# Fitting a nanobody to a DUF7344 protein

Our target is a DUF7344 domain-containing protein from Haladaptatus sp. W1, and our binder is a 113-residue nanobody. All structures and outcomes here come from computation, not from experiment.

Target sequence: MNDGEHQHEAGEDTLSTAELHAVLMSEERRQVLQFFLERDESVATMNEVANHLAAPDGGFEEPERAKMALHHALLPKLADTGVLEYDSQSNRTRYRGHKRLEALLSVTSVA

Starting nanobody: DVQLVESGGGLVQPGGSLRLSCAASESTISGYAMAWYRQGPGEQRELVAVIAVNELTIYADSVKGRFTISRDNAKNMVYLLMSNLRPEDTAVYYCNRFLSSPWGQGTQVTVSS

In silico complex, binder last:
Amino acid sequence: MNDGEHQHEAGEDTLSTAELHAVLMSEERRQVLQFFLERDESVATMNEVANHLAAPDGGFEEPERAKMALHHALLPKLADTGVLEYDSQSNRTRYRGHKRLEALLSVTSVA
Amino acid sequence: DVQLVESGGGLVQPGGSLRLSCAASESTISGYAMAWYRQGPGEQRELVAVIAVNELTIYADSVKGRFTISRDNAKNMVYLLMSNLRPEDTAVYYCNRFLSSPWGQGTQVTVSS
Repeated sequence: MNDGEHQHEAGEDTLSTAELHAVLMSEERRQVLQFFLERDESVATMNEVANHLAAPDGGFEEPERAKMALHHALLPKLADTGVLEYDSQSNRTRYRGHKRLEALLSVTSVA
Repeated sequence: DVQLVESGGGLVQPGGSLRLSCAASESTISGYAMAWYRQGPGEQRELVAVIAVNELTIYADSVKGRFTISRDNAKNMVYLLMSNLRPEDTAVYYCNRFLSSPWGQGTQVTVSS
């Protein structure tokens, strides 16, 4: 069975509460996650994510600075946790989903 | 300096209950998600429970069904009701705004026979 045609595989909760907290401590990582939660598609290009981070309320002044941070730090870090996949060759990111992470993230958006 | 003060800890037998309190004195909690964390001997501090401004609650798997977080914005208080306590719940418990620092002194909970 080809998982490429499946709905998002429900993420295994492989992250401890401490690991989830550590992911959420970074405003930039929260912004990357919120980008995926605000859209229907689970796959995005680096340019799409970078434009989100460089929006007026974002933490970056320009998309190019956001792309450097995504490529060198933000996406690799998030990929290490398994919440998303990052292919640096194609500059594409697939959000895998993580139920507990999404619940915790929603708590931050209420304030 | 420390705006949140934890209390209510103590020594309790396995299966027992405790209620922890968190009093805010210098600033209101009404606009913030509030959380309890704990740190056991030789361990890193971990998130135990979160209560959002709209009172949505989230728990660590290890305490789900046994602990209840609540808030009283009028009294500027956050609570953690702990039931069916186990030795592994032994830790210093800290209250804070979710994802914030610095930390208070905490309150010690010891579960032992």

Numbering is sequential along each chain, with no antibody scheme applied.

How does the starting design sit? Its framework meets a helical stretch of the target: Tyr37 hydrogen-bonds to and rests against target His21, and Leu47 touches target Thr17. In CDR2, Val50 and Ala52 lie against target Val107, Val53 against Val110, and Ile58 against Ala103 and Leu104. In CDR3, Phe98 spans target His21, Leu104, Val107 and Thr108, while Leu99 covers target His21, Leu24 and Met25. This design is our first running best.

## Round 1

What happens with N54M in CDR2 and L99Y in CDR3? Predicted affinity decreases sharply. Binder Asn54 only grazes target Val110, whereas Leu99 lies against His21, Leu24 and Met25. N54M/L99Y has no dependable pose, and we cannot separate the two effects.

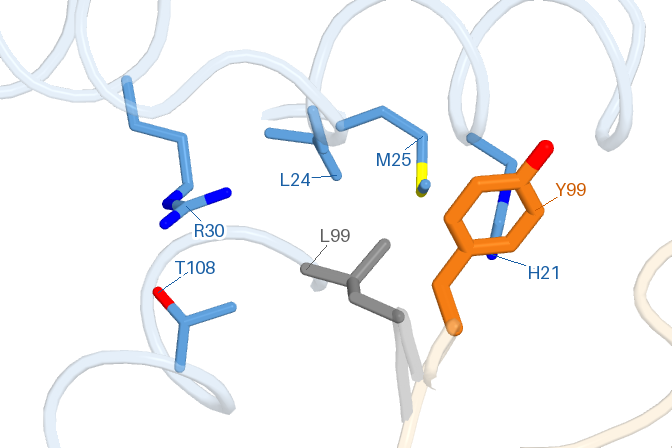
L99Y overlaid on the earlier pose near target His21, Leu24 and Met25, with the old side chain gray, the new one orange and target residues blue. Here and below, any dashes link polar atoms that lie close in one sampled model; a bond that most other predictions lack is treated as absent in the text.

## Round 2

How does CDR2 take A52Y/L56I? The pair is predicted to be severely damaging, and no convincing complex emerges. Binder Ala52 sits against target Val107, while Leu56 merely brushes Ser106. A tyrosine ring may crowd a space that suits a methyl group, but either substitution could be responsible.

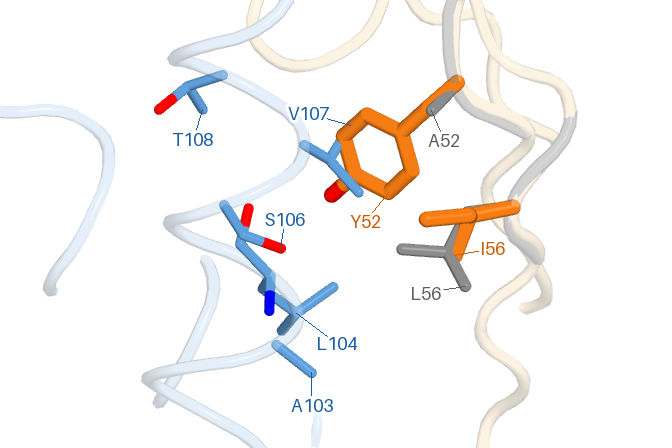
A52Y/L56I overlaid on the earlier pose near target Leu104, Ser106 and Val107.

## Round 3

And a ring one position along, V53Y? This is predicted to be tolerated, with no real gain. The binder trades valine's contact with target Val110 for a glancing touch on Ser109, suggesting that the old contact contributes little. We keep the running best.

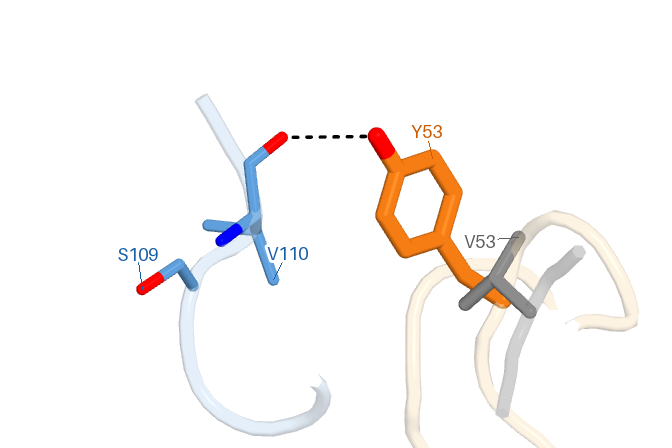
V53Y beside target Ser109 and Val110.

## Round 4

What does A52F do alone? It underperforms badly in silico. Alanine fits against target Val107, but with phenylalanine the binder cannot be placed reliably. Both variants with a ring here fare poorly, and this ring has no hydroxyl, so bulk is the likely problem.

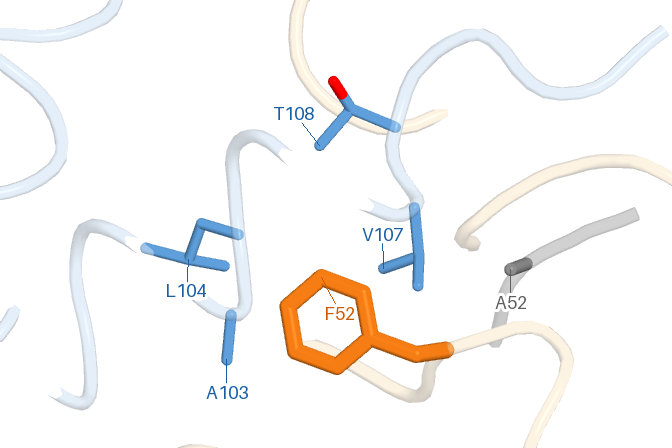
A52F with target Ala103, Leu104, Val107 and Thr108.

## Round 5

Suppose we make N54S/L99Q? We expect a much weaker binder, and the pose becomes uncertain. Serine replaces a residue that hardly reaches target Val110, while glutamine brings a polar amide to nonpolar Leu24 and Met25. That mismatch is plausible, though untested alone.

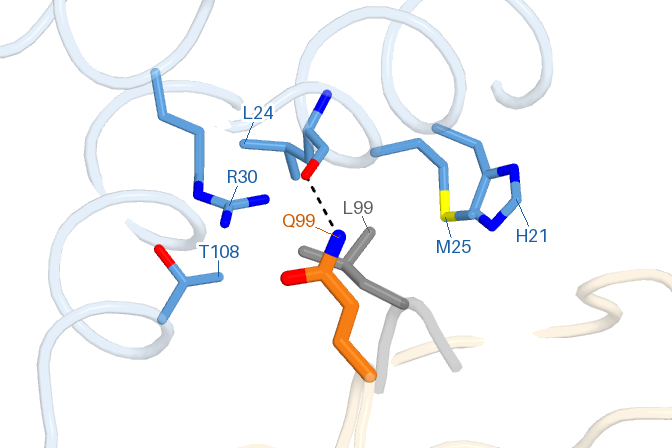
L99Q near target His21, Leu24 and Met25.

## Round 6

What about the flexible methionine of L56M? Predicted affinity is essentially unchanged. Where leucine skims target Ser106, methionine settles against Val107. Binder Asn54 gains packing on target Val110 and Ile58 on Val107, but Ala52 loses Val107 and Phe98 loses His21. The exchanges seem to cancel, and the running best stands.

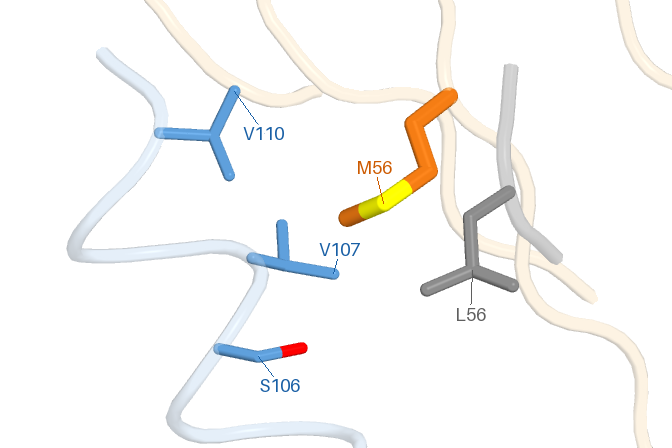
L56M beside target Ser106, Val107 and Val110.

## Round 7

Where does V53L/L99Q take us? To a steep fall in predicted affinity, with no trustworthy pose. Binder Val53 normally meets target Val110, and Leu99 the patch around Leu24. Since position 53 accepts even tyrosine, suspicion falls on the glutamine shared with round 5.

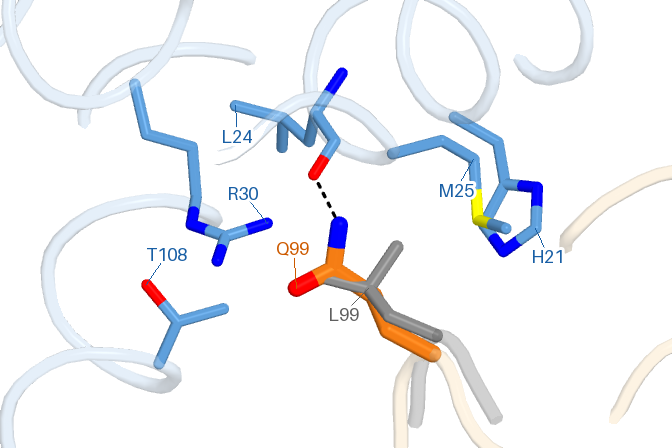
L99Q with target His21, Leu24, Met25 and Arg30.

## Round 8

What if S101G strips a side chain from CDR3? The variant performs about the same in silico. Neither serine nor glycine holds a lasting contact with the target, so there appears to be little at stake. Ser101 stays.

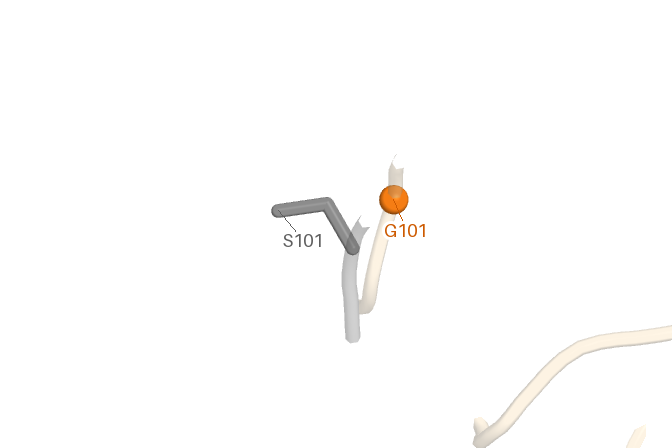
S101G, with no target residue close enough to draw.

## Round 9

How does L99Y fare by itself? It is predicted to be highly damaging. Leucine's fit against target His21, Leu24 and Met25 gives way to an unresolved binding mode. This substitution is therefore enough to account for round 1, perhaps because tyrosine is too large or too polar here.

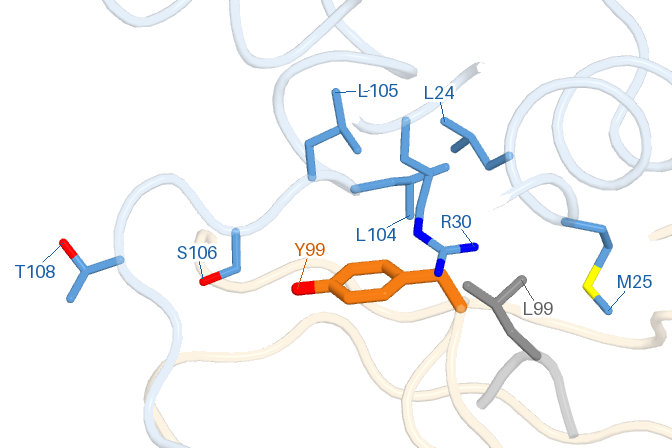
L99Y with target Leu24, Met25, Arg30 and Leu104.

## Round 10

What comes of E55G/I58F in CDR2? Predicted affinity increases, and both substitutions enter the running best. Position 55 makes no steady contact before or after. Ile58 touches target Ala103 and Leu104, whereas Phe58 reaches Thr17, Leu20, Arg100 and Leu104, and binder Leu47 gains target His21. A broad ring bridging two helical stretches is an attractive explanation, but the glycine may also contribute.

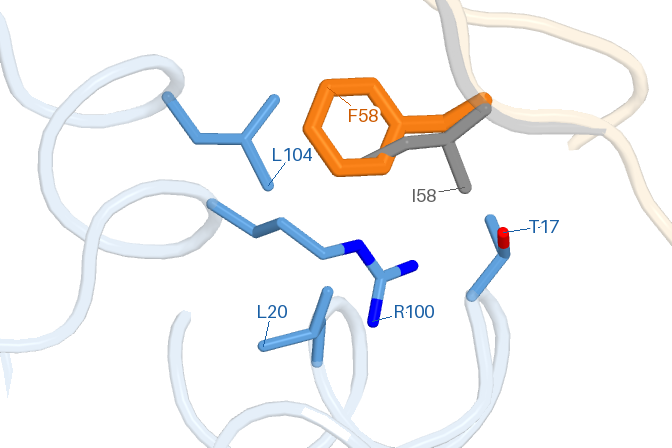
I58F among target Thr17, Leu20, Arg100 and Leu104, with the old binder overlaid on the new pose.

## Round 11

Now consider L99F: what would you expect? It falls far behind the running best in silico, with no credible pose. Binder Leu99 by now rests on target Leu24 and Met25. Phenylalanine is hydrophobic too, so leucine's size and branched shape probably matter as well.

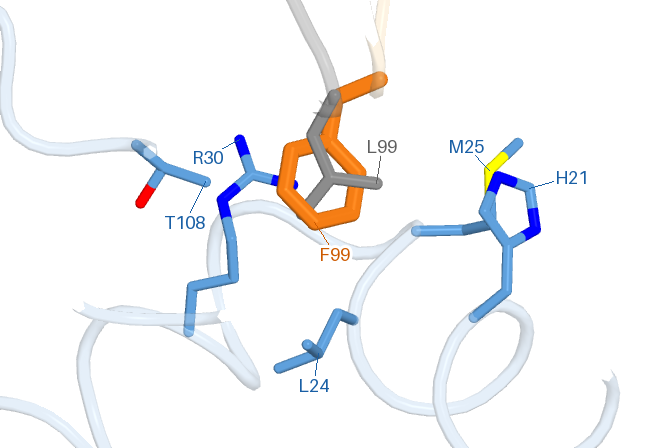
L99F near target His21, Leu24 and Met25.

## Round 12

What does F98S do next door? It is expected to be a far weaker binder. Phe98 currently covers target His21, Leu24 and Leu104, and the serine variant finds no reliable placement. A small polar side chain presumably leaves that surface unfilled.

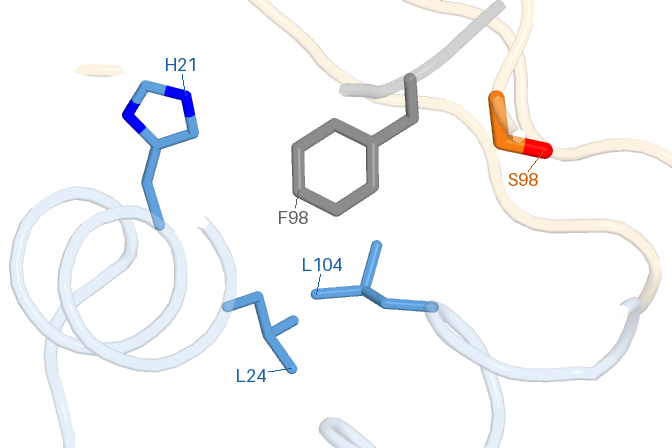
F98S overlaid on the earlier pose near target His21, Leu24 and Leu104.

## Round 13

How about F58I/L99S? Predicted affinity drops heavily, and the pose is again in doubt. The binder gives up the ring lying across target Thr17, Leu20, Arg100 and Leu104, along with the leucine on Leu24 and Met25. The starting design docks with Ile58, so serine is the likelier cause of the lost pose.

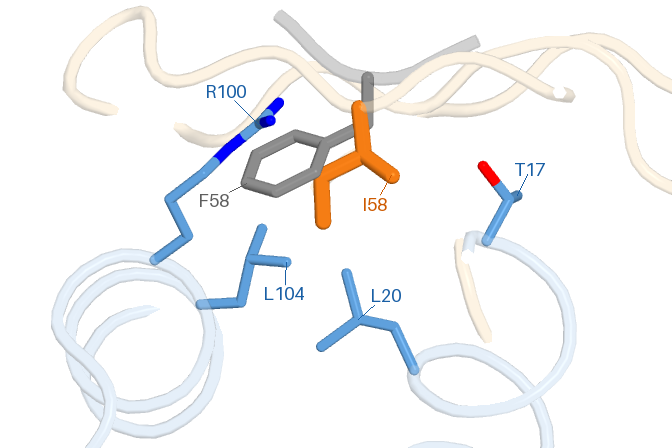
F58I with target Thr17, Leu20, Arg100 and Leu104.

## Round 14

What follows from F98P? The substitution is predicted to be very damaging, leaving no well-defined complex. Proline probably cannot reach across target His21, Leu24 and Leu104 as phenylalanine does, and its constrained backbone may distort CDR3.

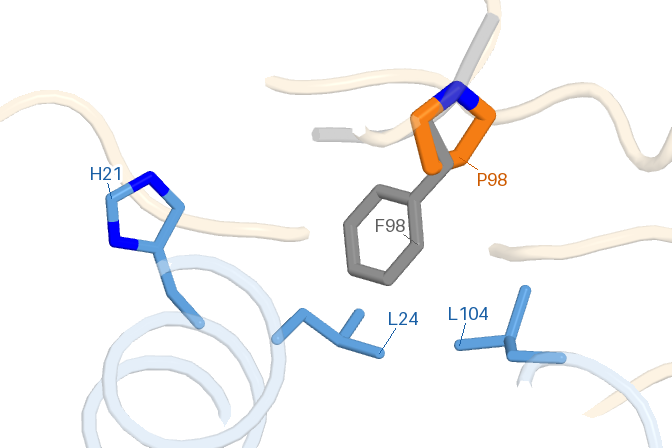
F98P near target His21, Leu24 and Leu104.

## Round 15

What does M34I bring to CDR1? It outperforms the running best in silico and is carried forward. Neither methionine nor isoleucine keeps a contact with the target, so contacts do not explain the gain. This position usually faces a nanobody's core, and an indirect effect on the loops is possible.

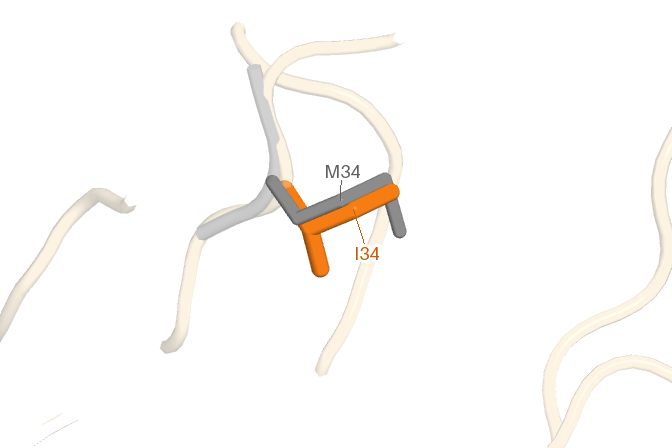
M34I, with no target residue near enough to show.

## Round 16

What happens when F58M swaps a ring for a flexible chain? Predicted affinity decreases. Met58 keeps target Arg100 and Leu104 but lets go of Thr17 and Leu20, although binder Tyr37 gains packing on target His21. This isolated change supports the idea that bridging both stretches matters, and Phe58 stays.

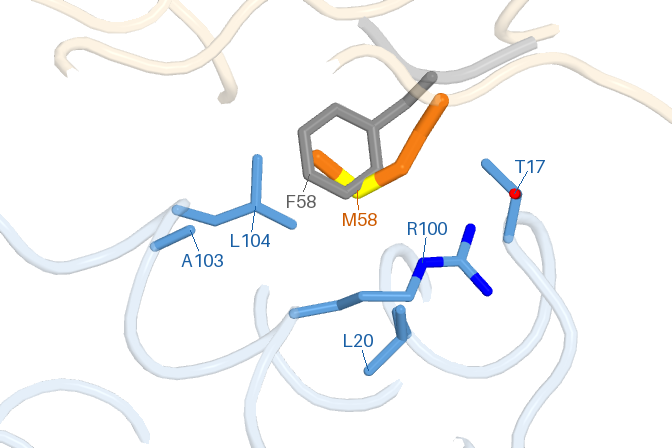
F58M among target Thr17, Leu20, Arg100 and Leu104.

## Round 17

And leucine in CDR3, with F98L? The variant underperforms by a wide margin in silico. The binder adopts a different pose, in which Leu98 meets target Arg30 and Leu105 instead of His21, Leu24 and Leu104. Hydrophobicity without the flat ring seems insufficient to hold the original arrangement.

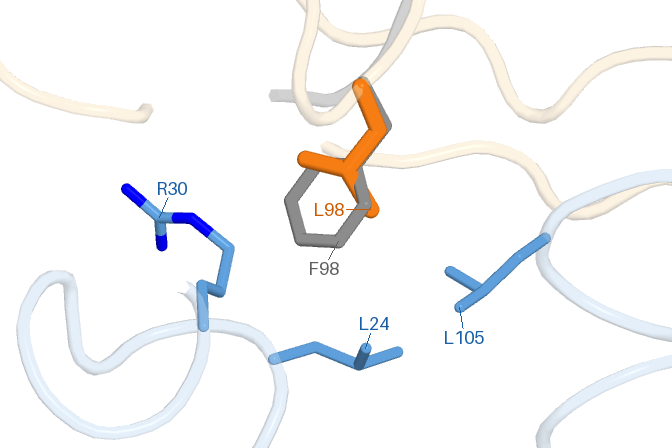
F98L near target Leu24, Arg30 and Leu105, with the old binder overlaid on the new pose.

## Round 18

What does adding a hydroxyl through F98Y do? It is predicted to be advantageous and joins the running best. Tyr98 still lies against target His21 and Leu104, no longer against Leu24, and now hydrogen-bonds to His21. Binder Tyr37 loses its own bond to that histidine, and Leu56 loses target Arg100. Combining ring packing and a hydrogen bond in one residue apparently outweighs those losses.

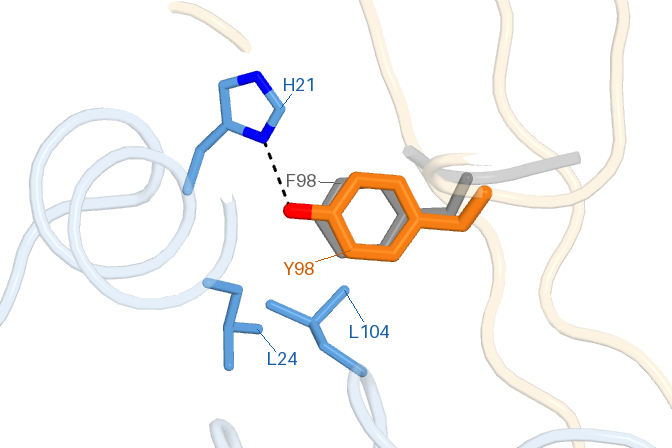
F98Y beside target His21, Leu24 and Leu104.

## What this target wants

The best design overall carries M34I/E55G/I58F/F98Y. It far outperforms the start in silico, though its modelled interface is only moderately confident.

Final nanobody: DVQLVESGGGLVQPGGSLRLSCAASESTISGYAIAWYRQGPGEQRELVAVIAVNGLTFYADSVKGRFTISRDNAKNMVYLLMSNLRPEDTAVYYCNRYLSSPWGQGTQVTVSS

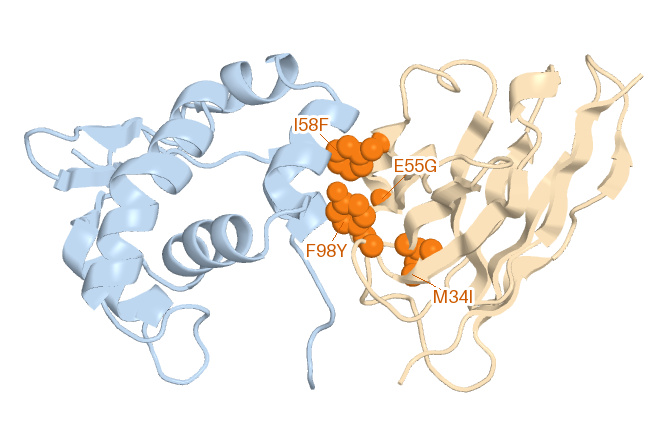
The whole final complex, with the target pale blue, the binder pale orange and side chains that differ from the start as orange spheres.

So what do the predictions favor? Three binder positions stand out on this largely helical surface. Position 58 favors phenylalanine, broad enough to join target Thr17 and Leu20 to Arg100 and Leu104. Position 98 favors an aromatic ring against target His21 and Leu104, preferably tyrosine, which also hydrogen-bonds to the histidine. Position 99 favors leucine, finally resting on target Leu24, Met25 and Arg30.

Around them, binder Leu47, Val50 and Ala52 meet target His21, Leu104 and Ala103, respectively. The backbones of binder Gly31 and Tyr59 add hydrogen bonds to target Thr108 and Thr17. Isoleucine is preferred at binder position 34, while the single substitutions tried at 53, 56 and 101 make little difference.

The predictions argue against rings at 52 or 99, against methionine at 58, and against serine, proline or leucine at 98. Small or polar residues at 99 also look unfavorable, though they appear only alongside other substitutions.